User: How does a nanobody grip a site where exposed aromatic rings lie among charged side chains, so that it must cover greasy surface while satisfying polar neighbours? The target is a SmpA/OmlA domain-containing lipoprotein from Chryseobacterium sp. Leaf180.

Target: MDAIHDRQFEKVKKGMNISECRNILGEPDESKIFDNYIMDVYYYFPMAEARFFYSQKDRKLRTTWRTDCD

Starting nanobody: QVQLQESGGGLVQAGGSLRLSCAASGSSISTSLVGWYRQAPGKQREFVAISVGEETFYAGSVKGRFTISRDNAKNTVYLQMNSLEPEDTAVYYCNVETSKGKYWGQGTQVTVSA

Here is the predicted structure of the unmutated complex.
């Protein structure tokens, strides 16, 4: 588990603006824009990823998804 | 290995409804990112709906008409399609993303006649 990424991820909350989130997390490794949402993807050791889903309309964070080790 | 089996496609008249199912095996979908995509002839595969955590997101063209849902006990993803239009004609694909990889079903044909 990457302790630095875990602390950064914990600072990011639902309702935060995408710019504020990127300020905390850094520029995403990938970003894709869909009709109704924006998905930022961050890759980290060892092949884990975290995704941040923002509403396209208000650009605020709605949810996240992370790969887990179980 | 996750295997996905779509069903529920078919021919329907405009204004009609269909419910697509995607039964997953080989891994639980309870913490997975799940979604539906579609591909019309000569076009690129496009986003239709995803479910992640307690949130759902829809393409603008289907919002209000389509509903993605899942039944974790049955390890199955659904797409309820109402008020179908000829422009909804496409092959619909189930997508499941887990820590082990990204998986697609074989697709199910939906054809909406005028």
């Amino acid at each position: 588990m990457d302790a630095i990424h875990d602390r950064q991820f914990e600072k990011v909350k639902k309702g935060m603006n995408i710019s504020e989130c990127r300020n905390i997390l850094g520029e995403p490794d990938e970003s894709k824009i869909f009709d109704n949402y924006i998905m930022d993807v961050y890759y980290y050791f060892p092949m884990a990823e975290a995704r941040f889903f923002y509403s396209q309309k208000d650009r605020k964070l709605r949810t996240t998804w992370r790969t887990d080790c179980d | 290995q996750v295997q996905l089996q779509e069903s529920g496609g078919g021919l329907v008249q405009a204004g009609g409804s269909l419910r697509l199912s995607c039964a997953a095996s080989g891994s639980s979908i309870s913490t997975s990112l799940v979604g539906w995509y579609r591909q019309a002839p000569g076009k690129q595969r496009e986003f239709v709906a995803i479910s992640v955590g307690e949130e759902t997101f829809y393409a603008g063209s289907v919002k209000g008409r389509f509903t993605i849902s899942r039944d974790n006990a049955k390890n199955t993803v659904y797409l309820q399609m109402n008020s179908l239009e000829p422009e909804d004609t496409a092959v619909y694909y189930c997508n499941v993303e887990t820590s082990k990889g990204k998986y697609w079903g074989q697709g199910t044909q939906v054809t909406v006649s005028a």

Expert: All structures and binding outcomes here are computed from models, not measured. Numbering runs sequentially along each chain, without antibody conventions. Substitutions are always in the binder, and each mutant is compared with the working design, the best so far.

User: Take serine 32 to glutamine, leucine 33 to phenylalanine and serine 99 to arginine. In CDR1, Ser32 grazes target Trp65 and Leu33 packs against target Arg51, Phe53 and Trp65; CDR3's Ser99 meets target Thr67. Does this mutant bind more or less avidly?

Expert: Less avidly, by prediction. All three keep their partners, but binder Thr31 loses its backbone hydrogen bond to Trp65. The added bulk may displace CDR1.

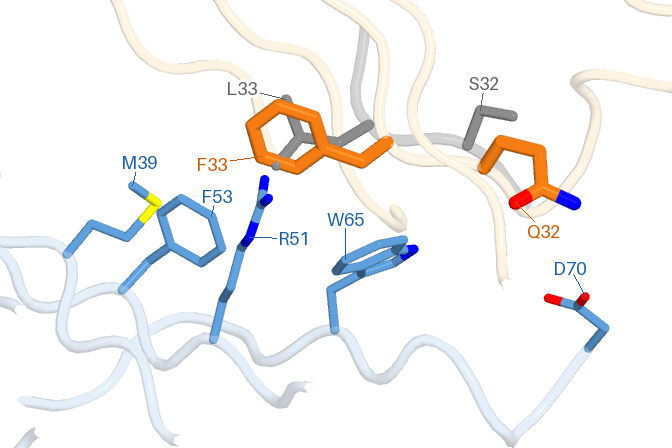
Leucine 33 to phenylalanine and serine 32 to glutamine near target Arg51, Phe53 and Trp65, with old side chains gray, new ones orange and the target blue. Here and below, any dashes link polar atoms that lie close in one sampled model; some don't hold up in repeat predictions, and the text doesn't count them.

User: Does binding survive leucine 33 to methionine with glutamate 97 to asparagine? Glu97, in CDR3, forms a salt bridge with target Arg51.

Expert: No, it is predicted to weaken. Met33 loses target Phe53, and neutral Asn97 rests on target Trp65 without the salt bridge. Either loss could matter.

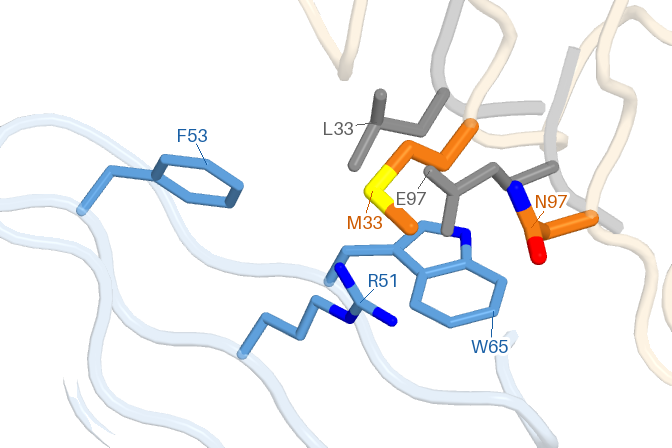
Leucine 33 to methionine and glutamate 97 to asparagine beside target Arg51, Phe53 and Trp65.

User: Phenylalanine 57 to arginine with alanine 59 to valine, both in CDR2: keep or toss? Phe57 packs against target Tyr37, Phe53, Arg62 and Thr63; Ala59 skims target Asp35 and Asn36.

Expert: Toss; predicted binding is far worse, with no reliable pose. A positive charge between aromatic rings and Arg62 is plausibly costly.

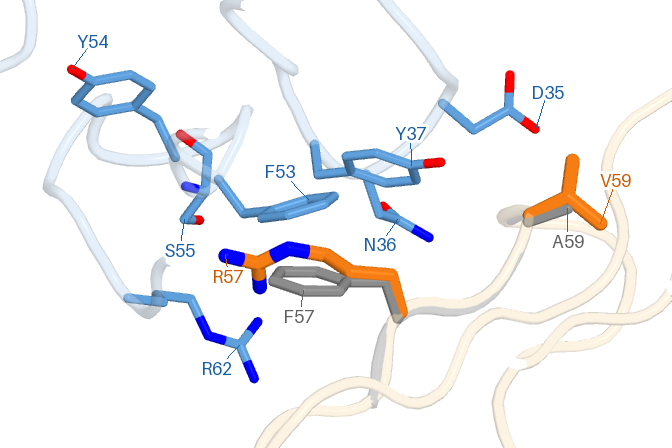
Phenylalanine 57 to arginine and alanine 59 to valine, overlaid on the working design's pose near target Asp35, Tyr37, Phe53 and Arg62.

User: Is binding tighter or looser with serine 32 to aspartate and threonine 98 to isoleucine? Both brush target Trp65, and Thr98 also brushes target Thr67.

Expert: Looser, the model predicts. Both remain peripheral, and the contacts do not explain the decline.

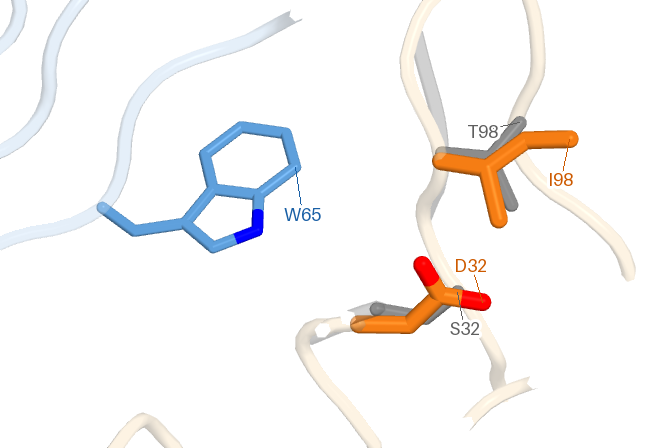
Threonine 98 to isoleucine and serine 32 to aspartate beside target Trp65.

User: Does binding withstand leucine 33 to valine with phenylalanine 57 to leucine? Both original residues touch target Phe53.

Expert: No, predicted binding falls sharply, and the complex has no dependable arrangement. Shrinking both together may leave that ring poorly covered.

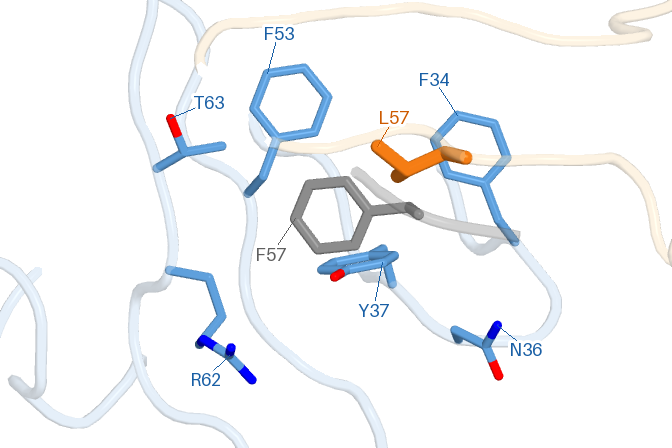
Phenylalanine 57 to leucine near target Tyr37, Phe53 and Arg62.

User: Keep or toss glutamate 55 to aspartate with threonine 56 to leucine? In CDR2, Glu55 meets target Thr63 and forms a salt bridge with target Arg62, which also hydrogen-bonds to Thr56's backbone.

Expert: Toss; modelled binding worsens. The shorter Asp55 pairs with target Lys14 and hydrogen-bonds to Thr63, while Leu56 has no lasting contact. Packing on target Tyr37 and Phe53 also thins, suggesting a shifted loop.

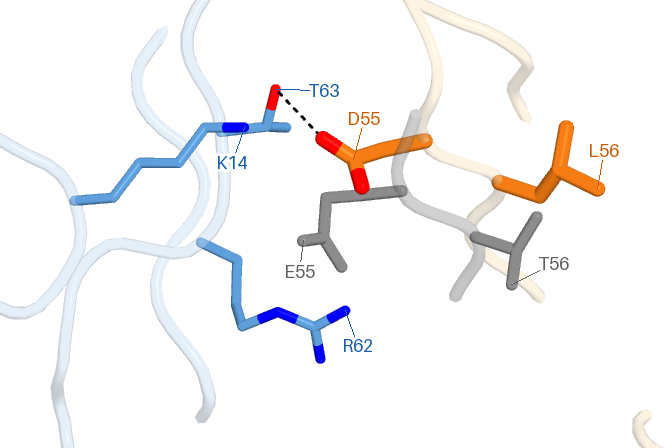
Glutamate 55 to aspartate and threonine 56 to leucine near target Lys14, Arg62 and Thr63.

User: How avidly does the mutant with phenylalanine 57 to tyrosine and tyrosine 58 to phenylalanine bind? Phe57 lies against target Tyr37 and Phe53, and Tyr58's backbone hydrogen-bonds to target Asn36.

Expert: Far less avidly, by prediction, and its placement is uncertain. Burying a hydroxyl at 57 may be unfavorable, though 58 also loses one.

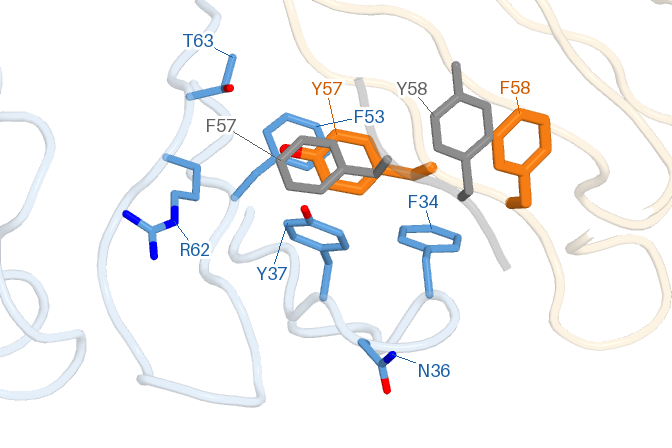
Phenylalanine 57 to tyrosine and tyrosine 58 to phenylalanine near target Asn36, Tyr37 and Phe53.

User: Does binding survive threonine 56 to isoleucine with phenylalanine 57 to isoleucine? Both original residues contact target Arg62.

Expert: No, it is expected to weaken greatly. No trustworthy pose emerges, so contacts offer no explanation; evidently hydrophobicity alone is insufficient.

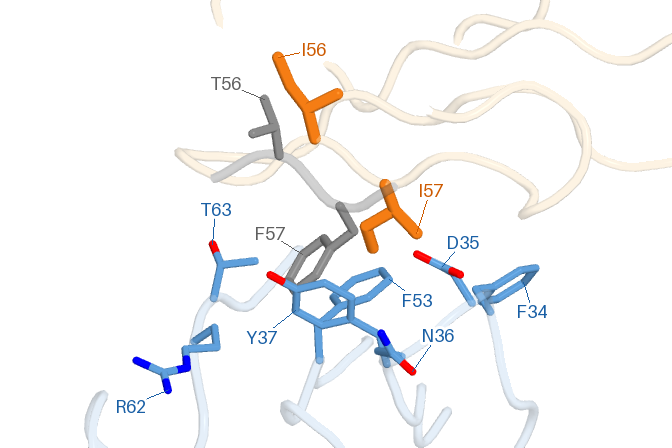
Phenylalanine 57 to isoleucine and threonine 56 to isoleucine near target Tyr37, Phe53 and Arg62.

User: Phenylalanine 57 to valine with tyrosine 58 to tryptophan: keep or toss? These replace the ring against target Tyr37 and Phe53 and the residue bonded to target Asn36.

Expert: Keep; predicted binding improves, making this the working design. Val57 nestles against target Phe34, Tyr37 and Phe53. Trp58 packs on target Asp35 and Asn36 and hydrogen-bonds to both, including a backbone-to-backbone bond with Asp35. Binder Glu55 trades its salt bridge for a hydrogen bond to Tyr37. A smaller 57 may let CDR2 settle against this target loop, but neither substitution is tested alone.

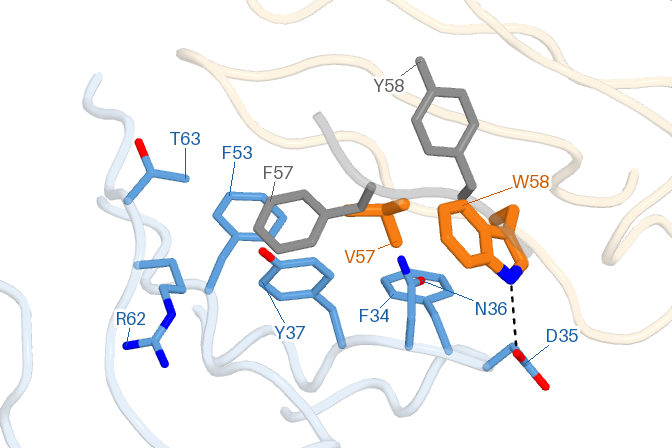
Phenylalanine 57 to valine and tyrosine 58 to tryptophan beside target Phe34, Asp35, Asn36, Tyr37 and Phe53.

User: Do leucine 33 to phenylalanine and valine 52 to serine raise or lower affinity? Leu33 still covers target Arg51, Phe53 and Trp65; CDR2's Val52 touches target Phe53 and Thr63.

Expert: They lower predicted affinity sharply, leaving no convincing pose. Serine removes nonpolar surface beside Phe53, and phenylalanine may crowd it.

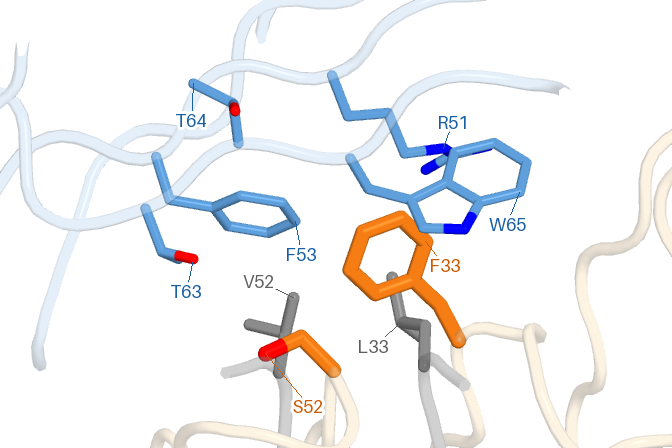
Leucine 33 to phenylalanine and valine 52 to serine near target Arg51, Phe53, Thr63 and Trp65.

User: Does binding stay intact with leucine 33 to isoleucine, threonine 56 to serine and alanine 59 to glycine? Leu33 touches the same three residues, Thr56's backbone now bonds to target Asn36, and Ala59 grazes target Asp35.

Expert: No, computed binding is much weaker. Ser56 keeps its bond, but Ile33 misses target Phe53 and binder Trp58 stops packing on Asp35. Altered branching at 33 or a floppier CDR2 could be responsible.

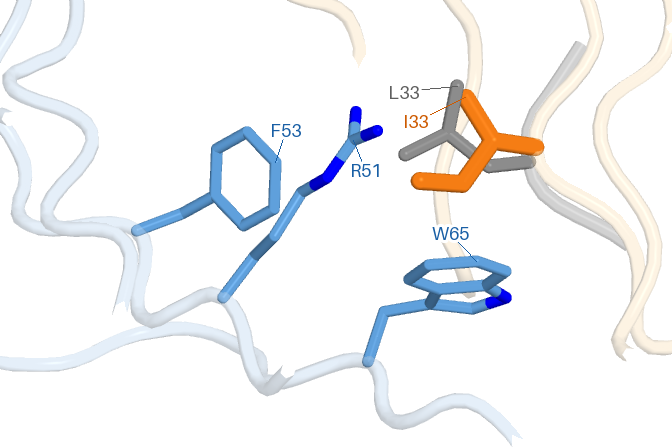
Leucine 33 to isoleucine beside target Arg51, Phe53 and Trp65.

User: Keep or toss glycine 53 to asparagine with serine 99 to arginine? CDR2's Gly53 hardly reaches target Thr63, and Ser99 now shares a backbone hydrogen bond with target Asp68.

Expert: Keep; modelled binding improves, and the working design takes both. Asn53 hydrogen-bonds to Thr63 and the backbone of target Thr64. Arg99 retains the backbone bond and packs against Asp68, whose charge it complements. These gains apparently outweigh Leu33 slipping off target Phe53.

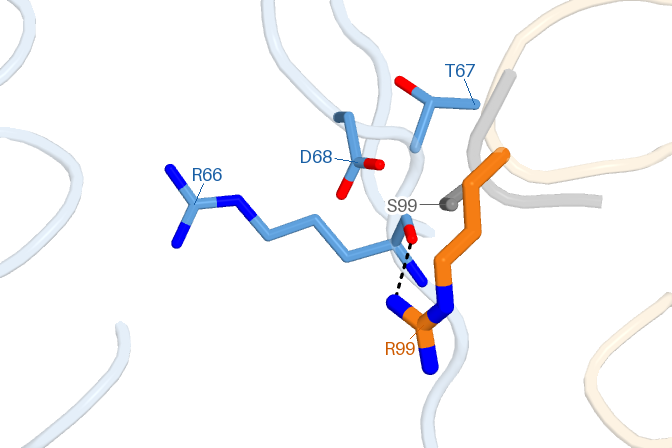
Serine 99 to arginine near target Arg66, Thr67 and Asp68.

User: Is binding more or less avid with glutamate 55 to histidine, threonine 56 to leucine and glycine 101 to arginine? Glu55 contacts target Tyr37, Arg62 and Thr63, Thr56 bonds to target Asn36, and CDR3's Gly101 has no regular partner.

Expert: More avid, by prediction, so all three join the working design. His55 retains the Tyr37 hydrogen bond and packs on Arg62 and Thr63. Leu56 keeps the backbone bond, which needs no particular side chain, and Arg101 makes no persistent contact. No new contact explains the gain.

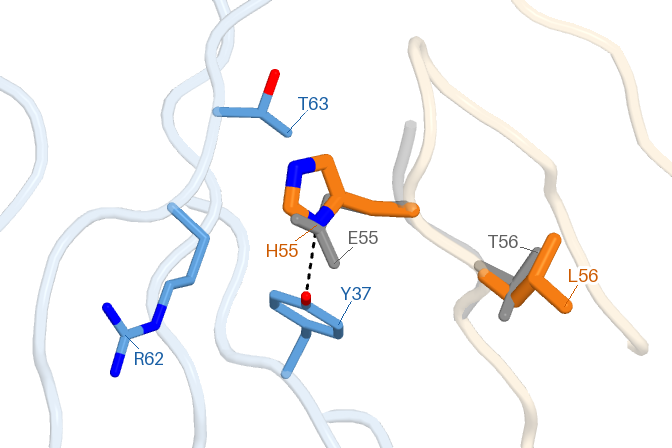
Glutamate 55 to histidine and threonine 56 to leucine near target Tyr37, Arg62 and Thr63.

User: Does binding survive valine 57 to serine with tryptophan 58 to histidine? Val57 meets target Phe34, Tyr37 and Phe53; Trp58 covers target Asp35 and Asn36.

Expert: No, predicted binding drops steeply. Ser57 hydrogen-bonds to Asn36 but touches only Phe34 of the three rings. His58 keeps backbone bonds to Asp35 without the packing, and binder Lys63 loses its salt bridge to Asp35. Polar contacts seem a poor substitute for covered surface here.

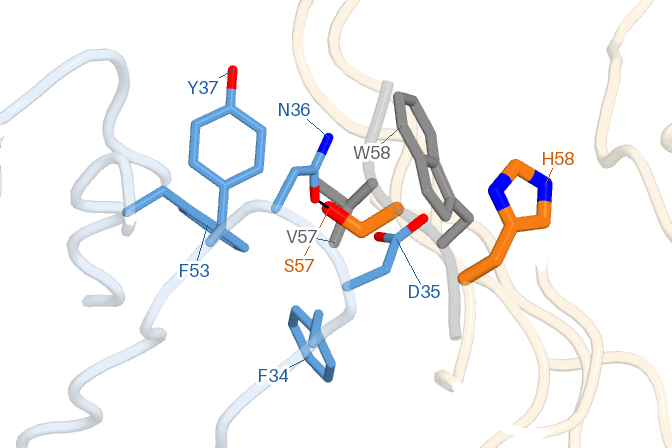
Valine 57 to serine and tryptophan 58 to histidine beside target Phe34, Asp35, Asn36, Tyr37 and Phe53.

User: Histidine 55 to asparagine with arginine 99 to asparagine: keep or toss? His55 bonds to target Tyr37, and Arg99 now has a salt bridge with target Asp68.

Expert: Toss; expected binding is far worse, with no settled pose. Asparagine may be too short at either position, and it cannot supply arginine's charge.

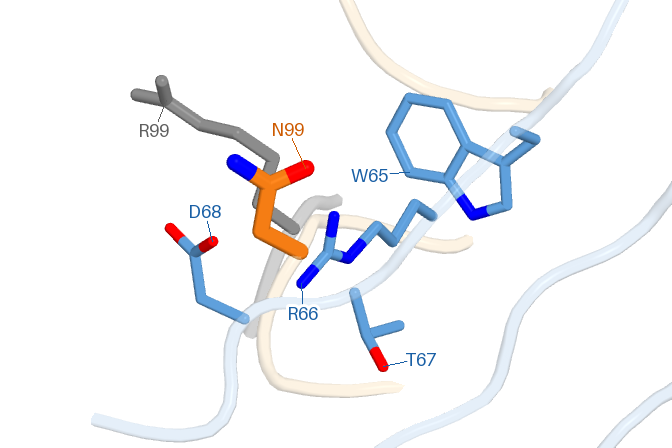
Arginine 99 to asparagine near target Trp65, Thr67 and Asp68.

User: Do valine 52 to phenylalanine and alanine 59 to tyrosine tighten or loosen binding? Val52 now sits against target Phe53 and Trp65; Ala59 skims target Asp35.

Expert: They loosen it greatly in the prediction, which finds no credible arrangement. Either ring may need more room than its position offers.

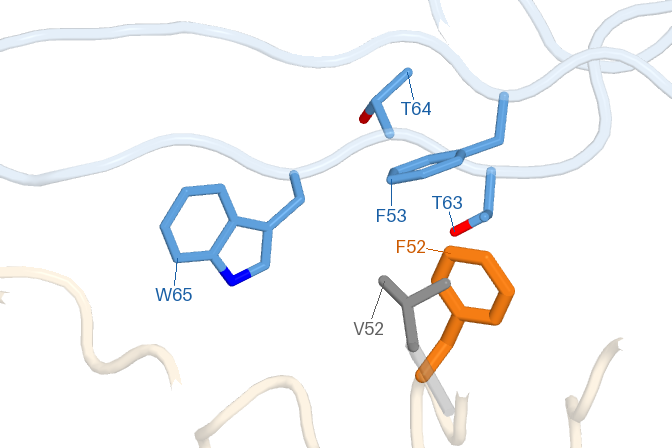
Valine 52 to phenylalanine near target Phe53, Thr63 and Trp65.

User: Does binding withstand serine 32 to valine, leucine 33 to methionine and valine 52 to tyrosine? All three touch target Trp65; Leu33 also meets target Arg51, and Val52 target Phe53.

Expert: No, modelled binding weakens greatly. Val32 loses contact, Met33 swaps Arg51 for Phe53, and Tyr52 touches only Trp65. Binder Asn53 loses both hydrogen bonds, suggesting that the bulky neighbour pushes it away.

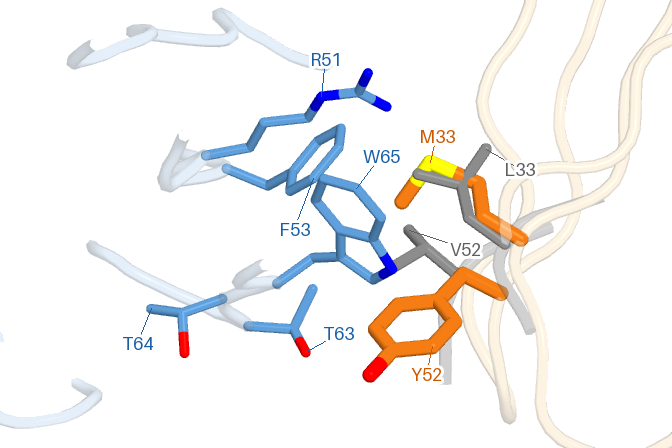
Valine 52 to tyrosine and leucine 33 to methionine near target Arg51, Phe53 and Trp65.

User: Keep or toss asparagine 53 to tyrosine with glutamate 97 to aspartate? Asn53 bonds to target Thr63 and Thr64; Glu97 pairs with target Arg51 and rests on target Trp65.

Expert: Toss; predicted binding worsens. Asp97 preserves both contacts, whereas Tyr53 exchanges its hydrogen bonds for packing on Trp65, the likelier cost.

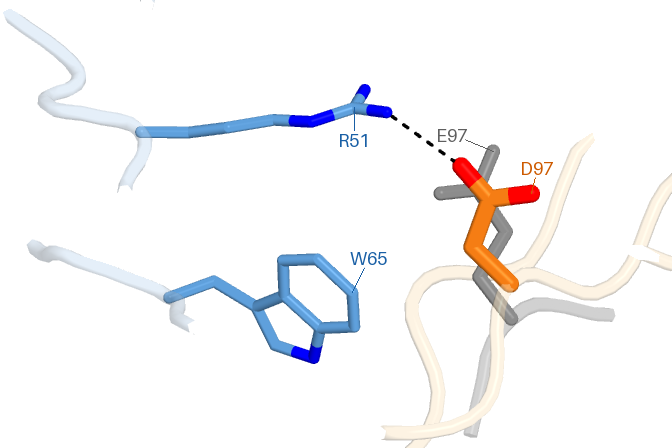
Glutamate 97 to aspartate beside target Arg51 and Trp65.

User: Which design is best overall, and what does this target want?

Expert: The best carries Asn53, His55, Leu56, Val57, Trp58, Arg99 and Arg101. It has a confidently modelled interface and far better predicted binding than the start.

Final nanobody: QVQLQESGGGLVQAGGSLRLSCAASGSSISTSLVGWYRQAPGKQREFVAISVNEHLVWAGSVKGRFTISRDNAKNTVYLQMNSLEPEDTAVYYCNVETRKRKYWGQGTQVTVSA

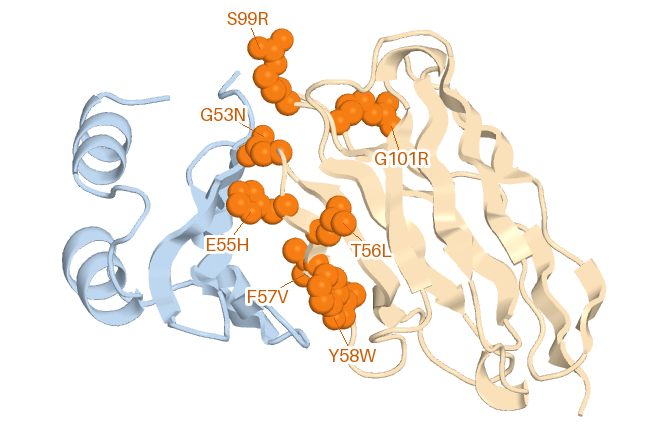
The whole final complex, with the target pale blue, the binder pale orange and side chains that differ from the start as orange spheres.

The predictions favor modest hydrophobic side chains against the target's rings: Leu33 on Trp65, Val52 on Phe53 and Trp65, and Val57 on Phe34, Tyr37 and Phe53, supported by binder Phe47 and Ile50. Beside Val57, they favor a broad Trp58 covering target Asp35 and Asn36.

Around this core, they favor hydrogen bonds from Asn53 to target Thr63 and Thr64, His55 to target Tyr37, and the backbone at 56 to target Asn36. Complementary charges complete the interface: binder Lys63, Glu97, Arg99 and Lys102 pair with target Asp35, Arg51, Asp68 and Glu49, respectively.

They disfavor replacing Leu33, rings or serine at 52, polar residues at 57, and removing the charge at 97 or 99. Because substitutions always come in groups, these preferences are inferences, and they depend on context: Leu56 and Arg99 each appear in both weaker and stronger predicted binders.